Interviewer: A phenylalanine on a strand of our target, a phage-related protein, lies among hydrophobic side chains, with polar and charged helix surfaces nearby.

The target sequence is: MHTIYFYKDKNGNEPVLDYMRELASQKSKDSRIKLNKLNDYIELLSQHGTRAGEPYMKHLEDEIWELRPLRNRILFIAWLDGSFVLLHHFVKKTQKTPSREIEKAKRELKDLKERGVSDEE

The starting nanobody is: QVQLVESGGGLVQPGGSLRLSCAASGRTGMLNTINWVRQPPGKGLEWVSGIFFRWDIKTYADSVEGRFTIIRDNDKKMVYLQMTSLKTEDTAVYYCARTGGEGDTRDYEGQGTQVTVSS

The two are predicted to dock like this:
């Protein structure tokens, strides 16, 4: 099993976890389906790492990977001791991941490396 | 593997309360989620409530929100569904499952527990 962390920015926001909490608070069947699917794919990552492969996840560039639950995309990286960090999510609008999302993930990774894991848990 | 056993069902009057239990056994170390689903007479399965342990997120169907509470007891390896203000439309066989999502072949494998709400 692989430990899964949620990226927390310097302001205390956790983009992926906050999105999951928002879905849980909504009163629609659609939101519950999205939340369950996000959880299933995070479980796949936890159980198999990146060996689960396509169509569940895809390497993008450098350290950046993406989970592909329904129309959501979660950008993530491999981290210390075989762990993974989920950086942020976006809704798929095109076949290719927009470069702005990849660049955002690189900024999040840089922030994570600079601040370390002392605030994670 | 993880085994899940439902219990606690019974006959109760409208407005009454009942607590269902989901006992987990076997390899429970990475148990991340438990869902309650139900099958009313003559109807398909209906999702009721879920808990995501890792994130302490609890979810409820609109029809039960405010009346049902999902509760975890890690020490006893138990998940409960506390039901209050029961209605006749809550009559169903209740199941717990590790997942209620796409691609899981073990959904609703238990025997279930019957809840009957009747005058």

How should we read the comparisons?

Designer: Every structure and binding effect here is computed, and nothing is measured. Each round is compared with the reference, the best design so far. Numbering is sequential along each chain, with no antibody scheme.

Interviewer: The first swap is p.Asn32His. What does the asparagine do?

Designer: It hydrogen-bonds to target Asn39 and Glu43. With histidine, predicted binding is about the same, so the reference stays. The variant cannot be placed reliably, leaving its contacts unknown.

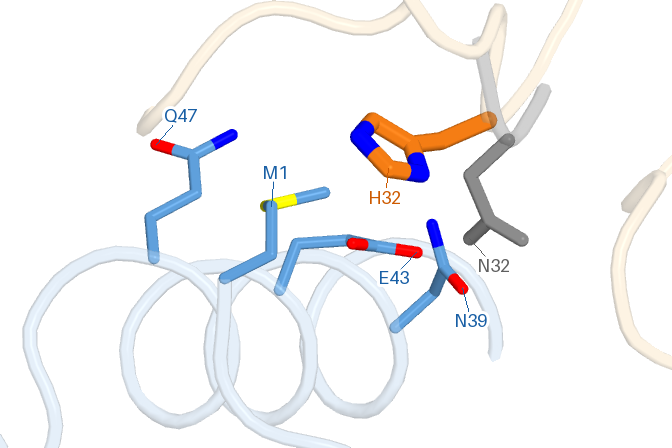
The p.Asn32His swap near target Asn39 and Glu43, with the old side chain gray, the new one orange and target residues blue. The close-ups each come from a single predicted structure, whose polar contacts are dashed; the text goes by what most predictions agree on, which may be fewer bonds.

Interviewer: What about p.Ile57His?

Designer: The isoleucine rests against target Met20 and Arg21. The variant is predicted to bind worse. No dependable pose emerges, but a polar ring probably suits methionine and the arginine's carbon chain less well.

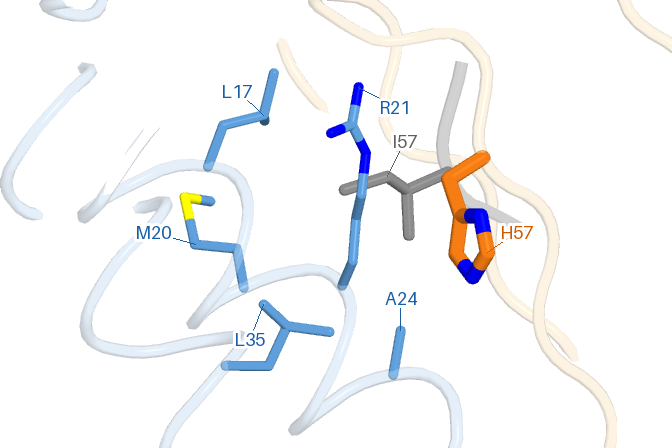
The p.Ile57His swap beside target Met20 and Arg21.

Interviewer: And p.Arg54Phe?

Designer: Here the arginine only grazes target Ile4, Glu43 and Ser46. Phenylalanine makes a poorer predicted binder. Its placement is uncertain, though a bulky ring may fit badly beside the glutamate and serine.

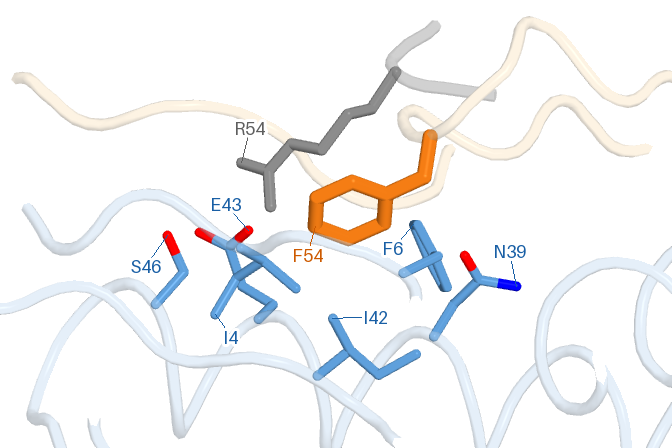
The p.Arg54Phe swap with target Ile4, Glu43 and Ser46.

Interviewer: How does p.Phe52His fare?

Designer: The phenylalanine lies against target Leu35 and Asn39, and the swap is predicted to destabilize the complex. Without a trustworthy pose, I can only infer that the target leucine prefers a nonpolar neighbor.

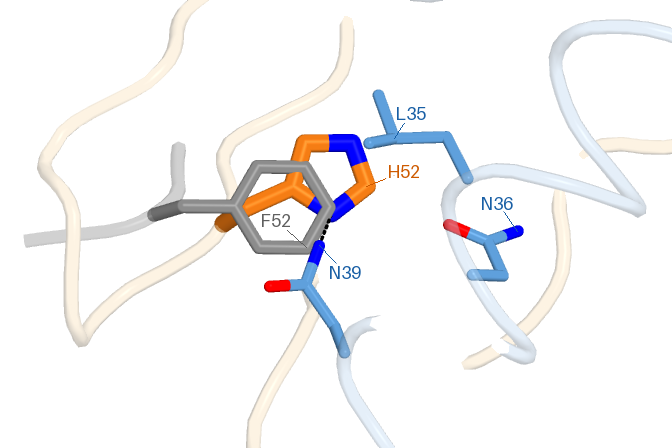
The p.Phe52His swap beside target Leu35, Asn36 and Asn39.

Interviewer: What happens with p.Met30Tyr?

Designer: The binder's methionine contacts target Met1. Predicted binding hardly changes, and the swap is not kept. Tyrosine leans on the same residue, suggesting that either side chain can supply this contact.

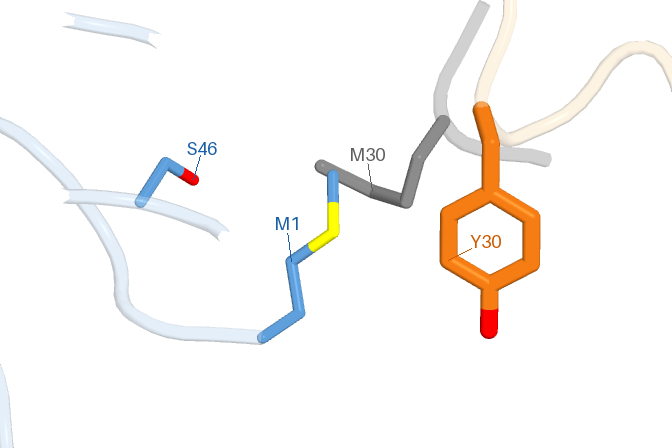
The p.Met30Tyr swap with target Met1 and Ser46.

Interviewer: What does p.Arg54Asn do?

Designer: It replaces the arginine that brushes target Ile4, Glu43 and Ser46, and the result is predicted to bind worse. There is no reliable structure to explain why. The starting design remains the reference.

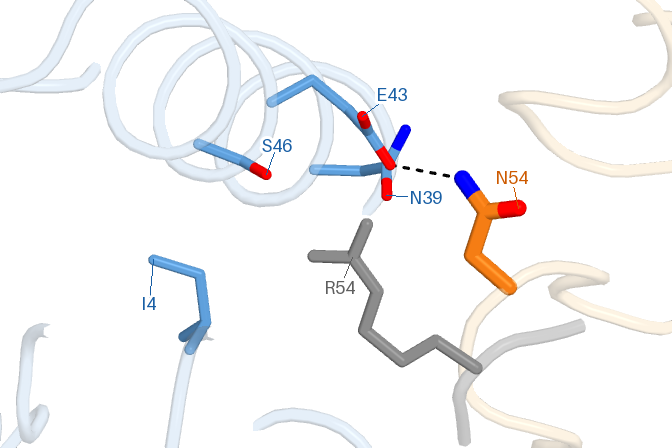
The p.Arg54Asn swap near target Ile4, Glu43 and Ser46.

Interviewer: And p.Phe52Leu, at the ring touching target Leu35 and Asn39?

Designer: This variant is predicted to bind far better and becomes the reference. Leucine keeps the same partners. Elsewhere, binder Trp55 gains contact with target Ile4 and binder Glu102 with target Ile33, while binder Asn32 loses its hydrogen bond to target Glu43. A compact, branched hydrophobe may let the surfaces settle together better than either the phenylalanine or histidine ring.

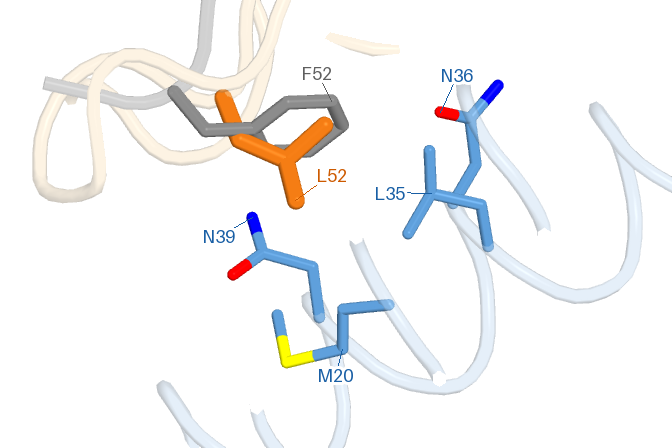
The p.Phe52Leu swap beside target Leu35 and Asn39.

Interviewer: With that leucine in place, what about p.Gly29Phe?

Designer: The glycine just skims target Gln47. Phenylalanine gives a far poorer predicted binder and finds no lasting target contact. The binder's loop may need glycine's small size or backbone freedom.

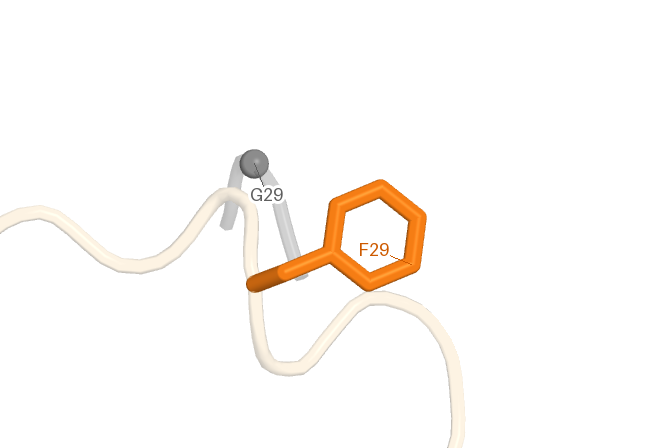
The p.Gly29Phe swap, with the old binder overlaid on the new pose.

Interviewer: What do p.Thr33Asn and p.Arg54Lys do together?

Designer: The threonine lightly touches target Asn36 and Asn39. In this reference, the arginine forms a salt bridge with target Glu43 and a hydrogen bond to target Ser46. The pair is predicted to bind worse and is dropped.

The new asparagine hydrogen-bonds to target Asn36, and binder Asn32 gains hydrogen bonds to target Asn39 and Glu43. Lysine keeps the salt bridge but loses the serine. Added hydrogen bonds evidently guarantee nothing, and neither swap can be blamed alone.

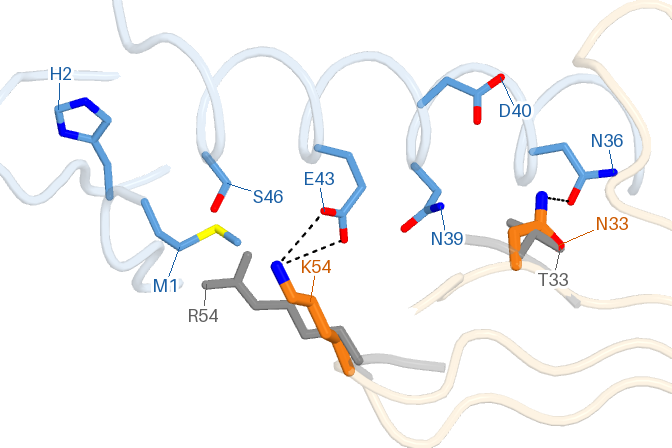
The p.Thr33Asn and p.Arg54Lys swaps with target Asn36, Asn39, Glu43 and Ser46.

Interviewer: How about p.Trp55Ser?

Designer: The tryptophan nestles among target Ile4, Phe6, Met20 and Ile42, and hydrogen-bonds to target Asn39. Serine is predicted to destabilize the complex greatly. It merely grazes target Leu17. Binder Thr33 and Phe53 gain hydrogen bonds, but binder Arg54 loses its links to target Glu43 and Ser46, and binder Trp47 leaves target Arg32. Serine is probably much too small and polar to cover this hydrophobic patch.

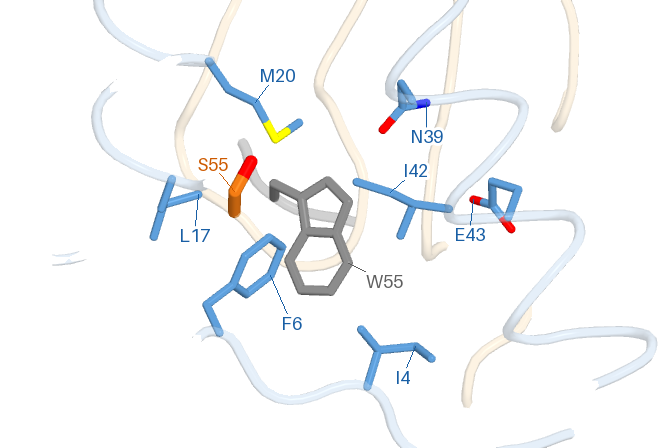
The p.Trp55Ser swap among target Ile4, Phe6, Met20 and Ile42.

Interviewer: What comes of combining p.Gly101Asp and p.Glu102Asp?

Designer: The glycine brushes target Arg32, and the glutamate rests on target Ile33. The combination is a better predicted binder, so both swaps carry forward.

Binder Asp101 makes a backbone hydrogen bond with target Lys37, while binder Asp102 only skims target Ile33 and Lys37. Target Asn36 gains packing from binder Thr99 and a backbone hydrogen bond with binder Gly103. Binder Asp104 forms a salt bridge with target Lys29, although binder Trp55 loses target Met20. The more acidic loop may sit better along this basic stretch, but the credit belongs to the pair.

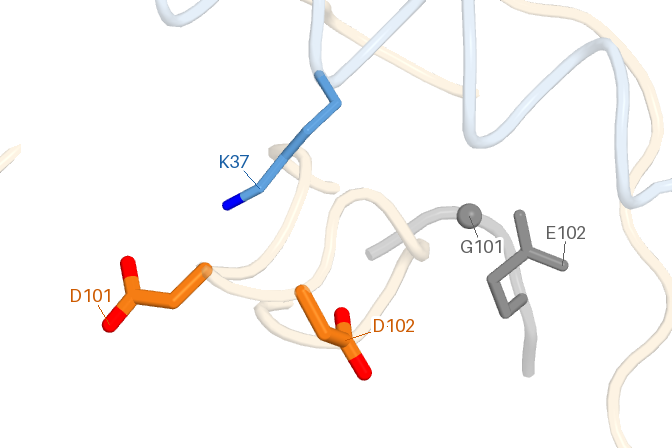
The p.Gly101Asp and p.Glu102Asp swaps near target Lys37, with the old binder overlaid on the new pose.

Interviewer: How does p.Gly29Phe behave on this new reference?

Designer: The glycine still scarcely reaches target Gln47, and again the variant is predicted to bind far worse. The ring has no stable target partner. Binder Trp55 regains target Met20, but binder Asn32 loses a hydrogen bond to target Asp40. The repeat suggests that this loop position tolerates bulk poorly.

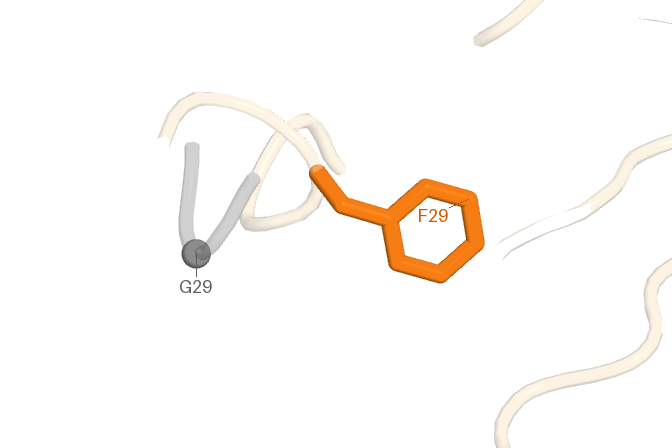
The p.Gly29Phe swap, with the previous binder superimposed on the new pose.

Interviewer: And p.Gly103Asp?

Designer: This glycine's backbone hydrogen-bonds to target Asn36. Aspartate is predicted to destabilize the complex. It forms a salt bridge with target Lys29, but the glycine's bond disappears, and binder Asn32, Thr99 and Asp101 lose their respective contacts with target Asp40, Asn36 and Lys37. The new charge pair probably comes at the cost of the loop's fit.

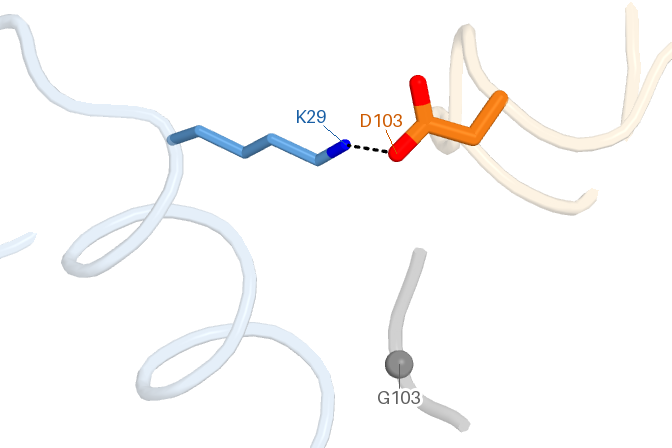
The p.Gly103Asp swap near target Lys29, with the old binder overlaid on the new pose.

Interviewer: What about p.Arg54Tyr?

Designer: The arginine now forms salt bridges with target Glu43 and Glu121, lies against the latter, and hydrogen-bonds to target Ser46. Tyrosine makes a far poorer predicted binder. It has only glancing contact with target Glu43, which gains a hydrogen bond from binder Trp55. As with phenylalanine, an aromatic ring seems ill suited to this polar spot.

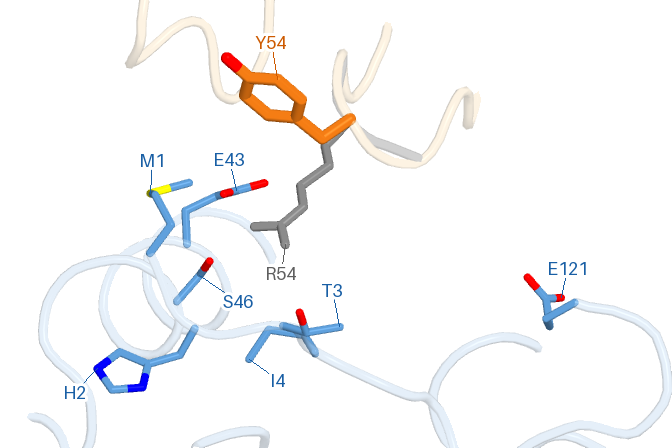
The p.Arg54Tyr swap with target Glu43, Ser46 and Glu121.

Interviewer: And p.Arg54Ser, starting from those same arginine contacts?

Designer: Predicted binding is about level, so arginine stays. Serine hydrogen-bonds to target Glu43, and the pose shifts. Among other changes, binder Met30 meets that glutamate, binder Trp47 moves from target Arg32 to Lys27, and binder Asn32 takes over from Thr33 in bonding to target Asn39. The rearrangement may offset the lost salt bridges. Positive charge thus seems dispensable, though the contacts do not explain why asparagine fares worse in the starting design.

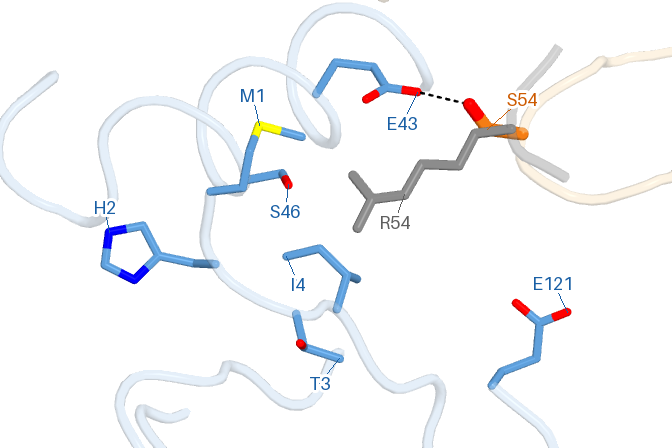
The p.Arg54Ser swap with target Glu43, Ser46 and Glu121.

Interviewer: What does p.Arg106Met change?

Designer: This arginine has no persistent target contact. Methionine is predicted to stabilize the complex and is kept. It just brushes target Arg32, while binder Thr33 switches its hydrogen bond from target Asn39 to Asn36. So faint a contact explains little, but removing a positive charge near target Lys29 and Arg32 may ease repulsion.

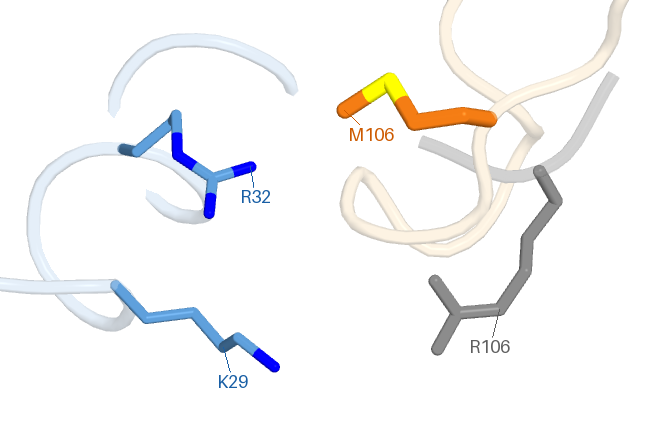
The p.Arg106Met swap near target Lys29 and Arg32.

Interviewer: Which design ranks highest overall?

Designer: The one carrying p.Phe52Leu, p.Gly101Asp, p.Glu102Asp and p.Arg106Met. It is predicted to bind far better than the start, with a confidently modelled interface.

Its sequence is: QVQLVESGGGLVQPGGSLRLSCAASGRTGMLNTINWVRQPPGKGLEWVSGILFRWDIKTYADSVEGRFTIIRDNDKKMVYLQMTSLKTEDTAVYYCARTGDDGDTMDYEGQGTQVTVSS

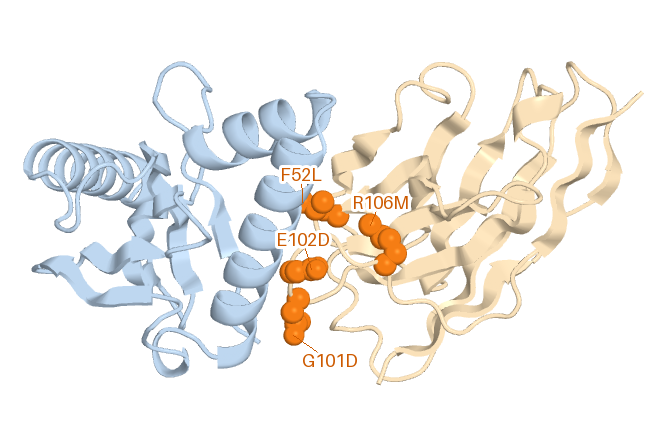
The whole final complex, with the target pale blue, the binder pale orange and side chains that differ from the start as orange spheres.

Interviewer: What does this target want from a binder?

Designer: The predictions favor a hydrophobic center: tryptophan at binder position 55 against target Ile4, Phe6 and Ile42, leucine at 52 against target Leu35 and Asn39, and isoleucine at 57 against target Met20. Beside it, binder Arg54 engages target Glu43 and Ser46, with serine a comparable alternative, while binder Asn32 and Thr33 hydrogen-bond to target Asp40 and Asn36, respectively.

Along the target's basic stretch from Lys29 to Lys37, they favor an acidic binder loop, with aspartates at 101, 102 and 104, glycine at 103, and methionine rather than arginine at 106. On the binder, they argue against phenylalanine at 29, aromatic rings at 52 or 54, asparagine at 54, serine at 55, histidine at 57, and trading Gly103 for another acid.